Biochemist: One glutamate on our target, a DUF6979 family protein from Bacillales, meets both chains of the starting antibody Fv.

Target: MNIYGQVTLMAVQLIETKQVSTPLDARNLAAKNIIISKSSQKKSCPKNAFLGLCEAGLVYGIPRGIYSEKNNAQKKNKEYVIKAVELLRLNLELADDKNALWAAVMNGKDMSHNSQMDVVLALWRKGRILTTV

Starting Fv: VH: EVQLQESGPSLVKPSQTLSLTCSVTGDSITSKYWSWIRKFPGNKLEYMGYIDKDGGTSYHPSLKSRISITRDTSKNQYYLQLNSVTTEDTATYYCARNALSYWGQGTSVTVSS VL: DIVLTQSPATLSVTPGDSVSLSCRASQSVLAFLHWYQQKSHESPRLLIKYLTLRLSGIPSRFSGSGSGTDFTLSINSVETEDFGMYFCQQTIGKVRTFGGGTKLEIK

Folding the sequences together gives this model.
Amino acid sequence: MNIYGQVTLMAVQLIETKQVSTPLDARNLAAKNIIISKSSQKKSCPKNAFLGLCEAGLVYGIPRGIYSEKNNAQKKNKEYVIKAVELLRLNLELADDKNALWAAVMNGKDMSHNSQMDVVLALWRKGRILTTV
Amino acid sequence: EVQLQESGPSLVKPSQTLSLTCSVTGDSITSKYWSWIRKFPGNKLEYMGYIDKDGGTSYHPSLKSRISITRDTSKNQYYLQLNSVTTEDTATYYCARNALSYWGQGTSVTVSS
Amino acid sequence: DIVLTQSPATLSVTPGDSVSLSCRASQSVLAFLHWYQQKSHESPRLLIKYLTLRLSGIPSRFSGSGSGTDFTLSINSVETEDFGMYFCQQTIGKVRTFGGGTKLEIK
């Protein structure tokens, strides 16, 4: 599991055990405990991926809401992770191939992956992503 | 390295059941999805169906009444059964692992009197 | 049923030419579109999965593009080893289908 996947799982646990009140604070605390480099702790793509999943109400135990400042980068990463969850529900085989999942999310666009799917897959594999209604 | 090998009869009479085996090495059949595909004379491919990680199956609608895909996890093999064959079932049959990056060599089956 | 229509049925080219093979779906398949090559007396070989993801060992002259219902396999500077059949396949759901194929042959 990638280091940003580990941060994501710890953040969810911190919220579940009521040690932190918001997804942003939980993610920041988890990153501080797991990641040595301060710049890597603050890496925006995996952070926005986690917060975007939370804002969409897709993470078990975390209500839909507004958890981060709105900006173009946050909006884009939220769209990517919502799409990833939709694709995973359509084809479970994607859970076994991070690069295929990212390629499917990009849908023909040529953009470098930046740990967003590590966040999604960490939660998906642990059953932390809500099922389709 | 993942390897797949088809085995079974090359000649089957009309109205009989076609039974093929796919032997898998280098991977566990409970870890992926496993497929049967056939190629007709004239170079047409038909995806016949698959068996998933949990033993669940999905079949092409035109075959649903006659096809069965099963497995034996202790032998690391999965199987195709196609009932009531006709000459239109003459084809080369392939087993493959989804997303179809690994294929067997194919086995030619002729349905003829 | 999702029908994949490939065109042209046959494409005759000289080595060194660049070509595009078309696959059109009867309804959206999102990114669940894959390309295969099959040479005479060989098993099909997966070239590109999920629109654009080229498999390891596939030459960079092969690329995939498109979205939704209209898809293209491009071969930049065809080599003699590239002649054969090309198939698209959709996997958006449990019922998976192949296109009818395009034969790439020497002119």

Structural biologist: That is E93, numbering sequentially along each chain, in a largely helical site mixing leucines, alanines and charges. Every structure and change in binding here is computed, not measured.

Biochemist: Tell me whether light-chain Y to H at position 50, with T to S at position 91, gains or loses predicted affinity.

Structural biologist: It loses heavily, leaving no reliable pose. Y50 rests against target L94 and A100, and T91 makes a backbone hydrogen bond to target N91. Histidine may suit that nonpolar patch poorly, but the swaps can't be separated.

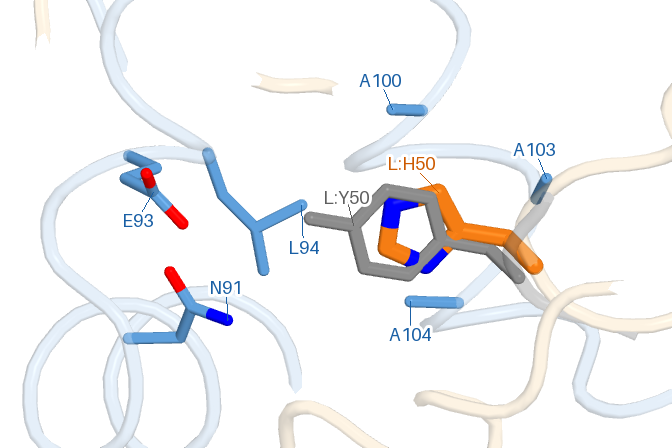
Light-chain Y to H at position 50 near target L94 and A100, with the old side chain gray, the new orange and target residues blue. Each close-up shows one of several predicted models, with close polar atoms joined by dashes; the text counts only contacts that most of the models share.

Biochemist: How is binding affected by light-chain I to R at position 92?

Structural biologist: Positively, by prediction, so R92 stays. Both residues only graze target L90 in this CDR-L3 comparison, so contacts don't explain it.

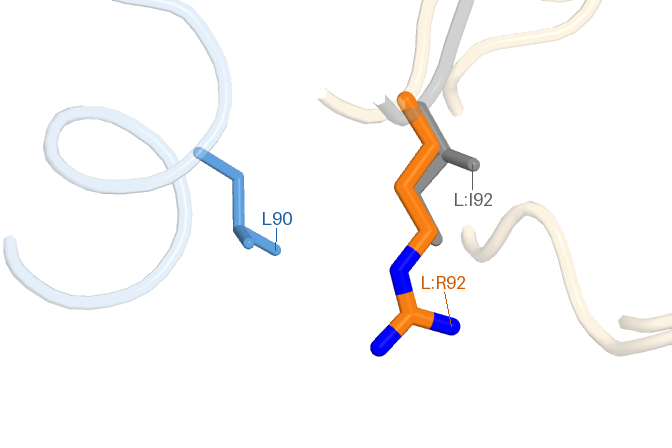
Light-chain I to R at position 92, beside target L90.

Biochemist: Assume heavy-chain L to S at position 100 and light-chain L to E at position 30. Is binding predicted to drop?

Structural biologist: No, to rise, and both carry forward. Heavy-chain 100 has no lasting target contact either way. In CDR-L1, glutamate replaces glancing contacts with a salt bridge to target K83, though light-chain L53 leaves target N99. The charge pairing plausibly helps, but neither swap is isolated.

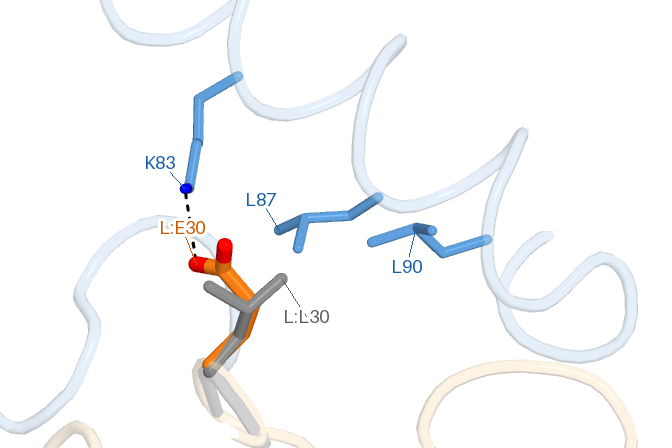
Light-chain L to E at position 30, with target K83, L87 and L90.

Biochemist: Does heavy-chain Y to N at position 33 gain or lose affinity?

Structural biologist: It loses predicted affinity against the best design so far. The CDR-H1 ring lies against target L92 and E93, while asparagine hydrogen-bonds to E93. That bond apparently can't replace the ring's broad surface.

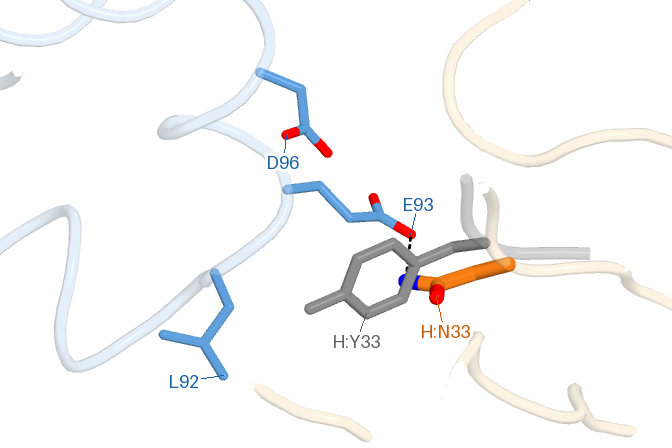
Heavy-chain Y to N at position 33, with target L92 and E93.

Biochemist: What does light-chain F to L at position 32 do to predicted binding?

Structural biologist: It improves it, and L32 is kept. Leucine retains contact with target L87, L90 and N91 but gives up L94, while neighboring light-chain A31 picks up target N107. A smaller hydrophobic side chain may let the loop settle better.

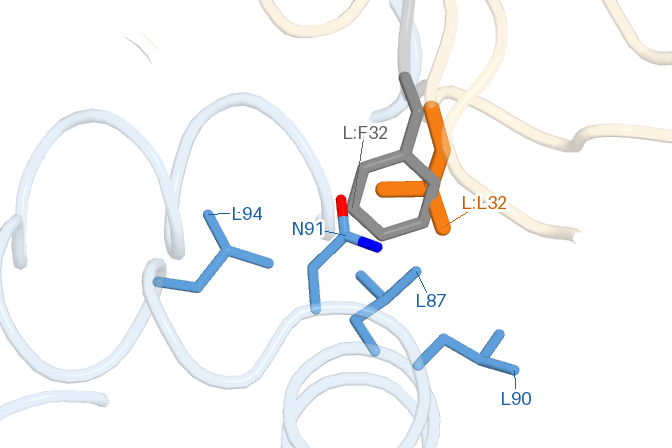
Light-chain F to L at position 32, among target L87, L90, N91 and L94.

Biochemist: Suppose light-chain R to K at position 92. Is binding predicted to drop?

Structural biologist: No, to stay level, so R92 remains. Arginine now leans on target L90, whereas lysine just brushes it. Their shared positive charge may matter more than that contact.

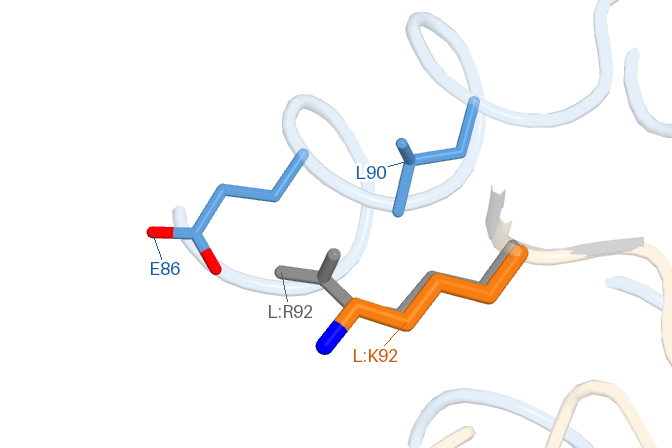
Light-chain R to K at position 92, near target E86 and L90.

Biochemist: Tell me whether heavy-chain N to G at position 98 gains or loses.

Structural biologist: It loses a lot of predicted affinity. This CDR-H3 asparagine sits against target E93, which glycine hardly reaches. Light-chain Y50 gains a hydrogen bond to target N91, but that seemingly can't offset a gap and perhaps a floppier loop.

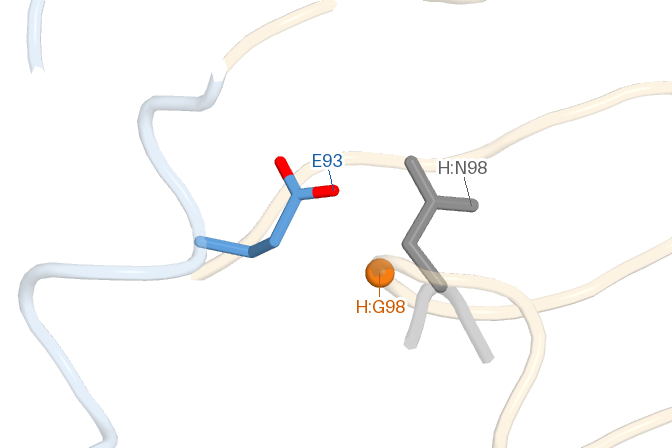
Heavy-chain N to G at position 98, beside target E93.

Biochemist: How is binding affected by heavy-chain Y to R at position 33 with light-chain R to Y at position 96?

Structural biologist: Negatively, in the prediction. Light-chain 96 loses its salt bridge to target E93, and heavy-chain 33 trades packing on target L92 and E93 for a faint touch of E93. The relocated arginine doesn't restore the bridge, and either swap could contribute.

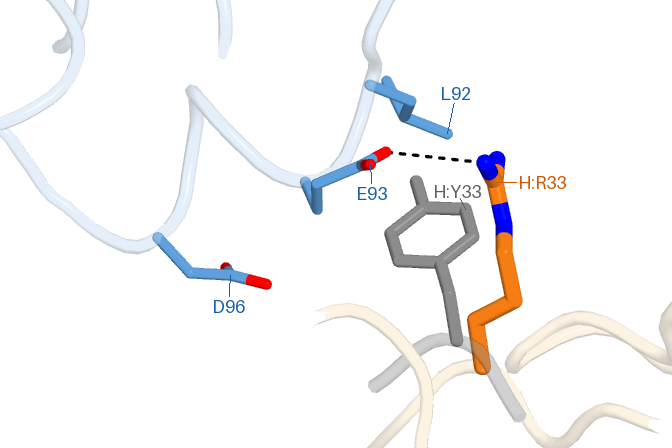
Heavy-chain Y to R at position 33, with target L92, E93 and D96.

Biochemist: Assume light-chain T to V at position 91. Is binding predicted to fall?

Structural biologist: No, to rise, and V91 joins the best design so far. Threonine now hydrogen-bonds to target N91 through both backbone and side chain; valine keeps only the backbone bond. Perhaps the hydroxyl doesn't repay the cost of shedding water, and valine offers the same shape without it.

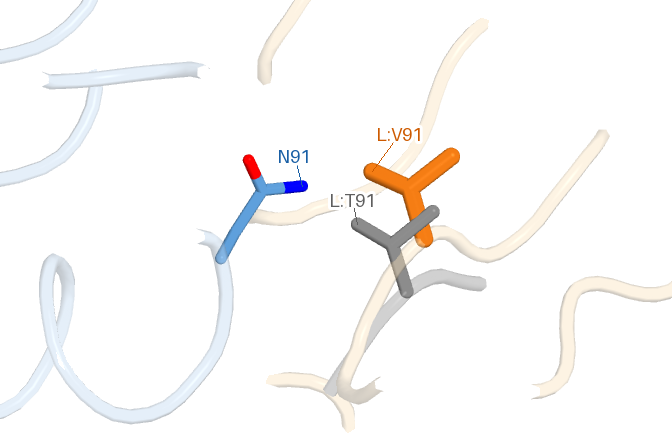
Light-chain T to V at position 91, beside target N91.

Biochemist: Does light-chain R to T at position 96 gain or lose affinity?

Structural biologist: It is predicted to lose. The CDR-L3 salt bridge to target E93 disappears, and short, neutral threonine finds no stable partner. This single swap suggests that arginine's reach and charge matter.

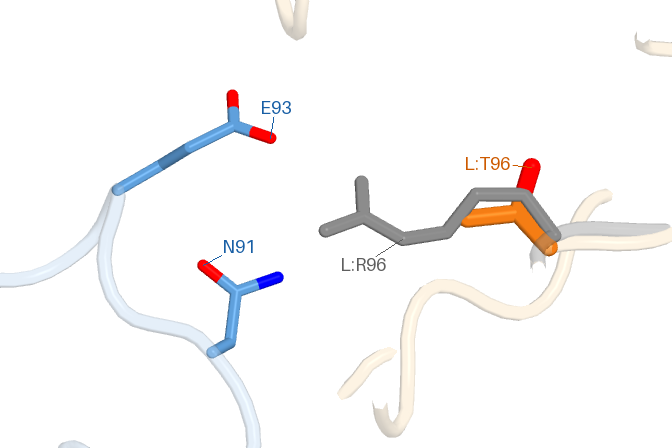
Light-chain R to T at position 96, with target N91 and E93.

Biochemist: How is predicted binding affected by heavy-chain A to G at position 99?

Structural biologist: It isn't, really, so alanine stays. Both only skim target E93, suggesting the methyl contributes little. Light-chain Y50 again gains a hydrogen bond to target N91, without evident benefit.

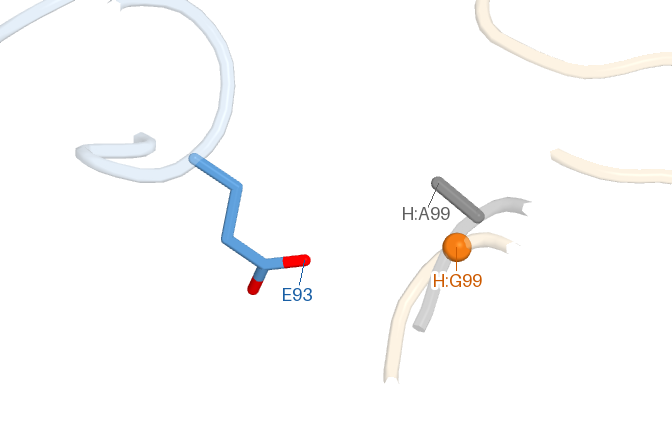
Heavy-chain A to G at position 99, near target E93.

Biochemist: Suppose light-chain Y to R at position 50. Is binding predicted to drop?

Structural biologist: Yes, steeply, and no dependable pose emerges. The CDR-L2 tyrosine covers target L94 and A100, a nonpolar surface where burying a charge is probably costly.

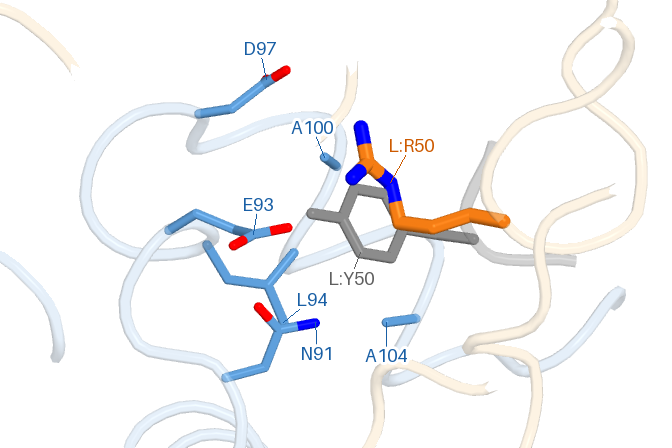
Light-chain Y to R at position 50, with target L94, D97 and A100.

Biochemist: Tell me whether heavy-chain K to Y at position 53, with light-chain L to Y at position 32, gains or loses.

Structural biologist: Predicted affinity falls sharply, and the pose becomes uncertain. Tyrosine can't reproduce the CDR-H2 lysine's salt bridge to target D96, and at light-chain 32 it may crowd target L87, L90 and N91. Either could be responsible.

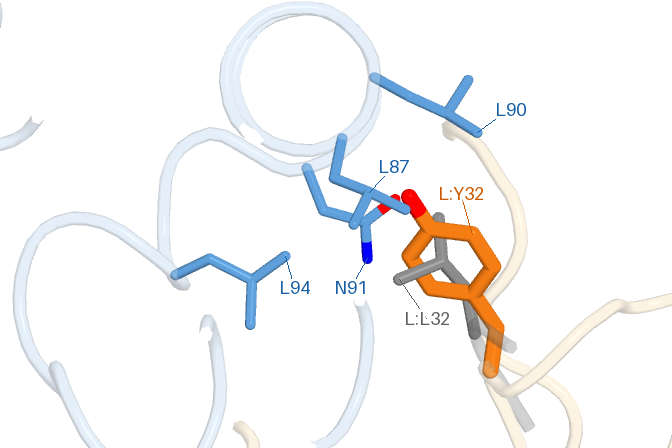
Light-chain L to Y at position 32, among target L87, L90, N91 and L94.

Biochemist: How is binding affected by light-chain G to S at position 93?

Structural biologist: Hardly at all, by prediction, and glycine stays. Its backbone hydrogen bond to the backbone of target L90 goes, as does light-chain L32's contact with target N91. Those contacts seem dispensable here.

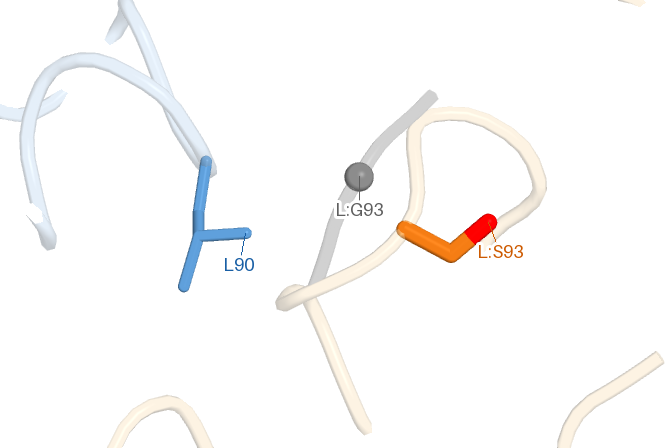
Light-chain G to S at position 93, beside target L90.

Biochemist: Assume heavy-chain Y to F at position 33 and light-chain Y to I at position 50. Is binding predicted to drop?

Structural biologist: No, it holds level, and neither is adopted. Phenylalanine still lies on target E93. Isoleucine keeps target L94 and A100 and adds A103 and A104, while light-chain L32 loses target N91. Neither hydroxyl looks essential, though the swaps could offset each other.

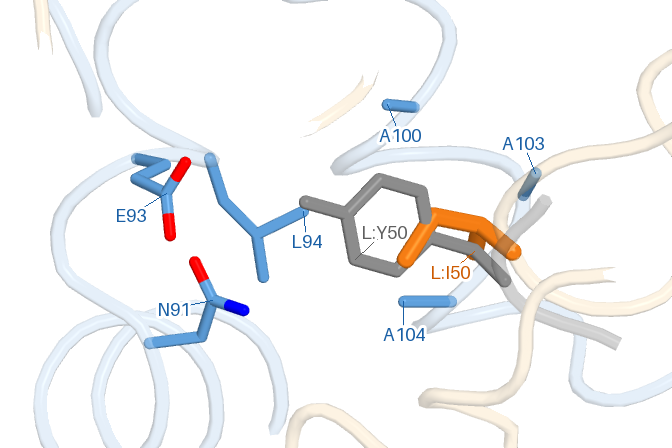
Light-chain Y to I at position 50, with target L94, A100, A103 and A104.

Biochemist: Does heavy-chain S to K at position 31, with light-chain L to F at position 32, gain or lose?

Structural biologist: It loses substantially in the prediction. Lysine, like serine, barely reaches target D96. Phenylalanine regains target L94, but light-chain E30 slips off target L87, and light-chain L53 trades target A103 for N99. That fits the earlier preference for leucine, although the lysine may contribute.

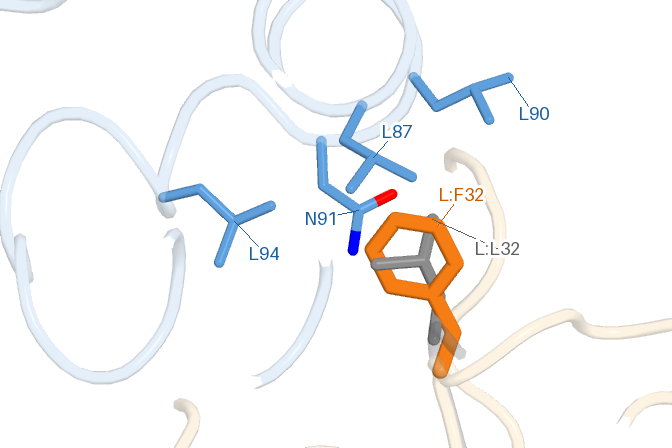
Light-chain L to F at position 32, among target L87, L90, N91 and L94.

Biochemist: Which design is best overall?

Structural biologist: The one with heavy-chain S100 and light-chain E30, L32, V91 and R92. It has a confidently modelled interface and far better predicted binding than the start.

Final Fv: VH: EVQLQESGPSLVKPSQTLSLTCSVTGDSITSKYWSWIRKFPGNKLEYMGYIDKDGGTSYHPSLKSRISITRDTSKNQYYLQLNSVTTEDTATYYCARNASSYWGQGTSVTVSS VL: DIVLTQSPATLSVTPGDSVSLSCRASQSVEALLHWYQQKSHESPRLLIKYLTLRLSGIPSRFSGSGSGTDFTLSINSVETEDFGMYFCQQVRGKVRTFGGGTKLEIK

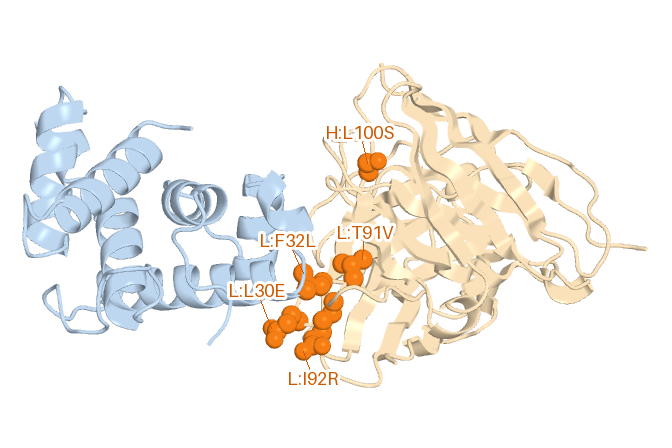
The final complex, target pale blue and binder pale orange, with side chains that differ from the start as orange spheres.

Biochemist: What does this target want from a binder?

Structural biologist: The predictions favor surrounding target E93 with arginine at light-chain 96, asparagine at heavy-chain 98 and an aromatic ring at heavy-chain 33. Other salt bridges pair light-chain E30 with target K83, heavy-chain K53 with target D96, and light-chain K49 with target D97, though none is tested alone.

On the light chain, they favor leucine at 32 against target L87 and L90, a hydrophobic side chain at 50 over target L94 and A100, valine at 91 and a positive residue at 92. They argue against aromatic bulk at light-chain 32, charge at light-chain 50, and shortening the side chains that hold target E93.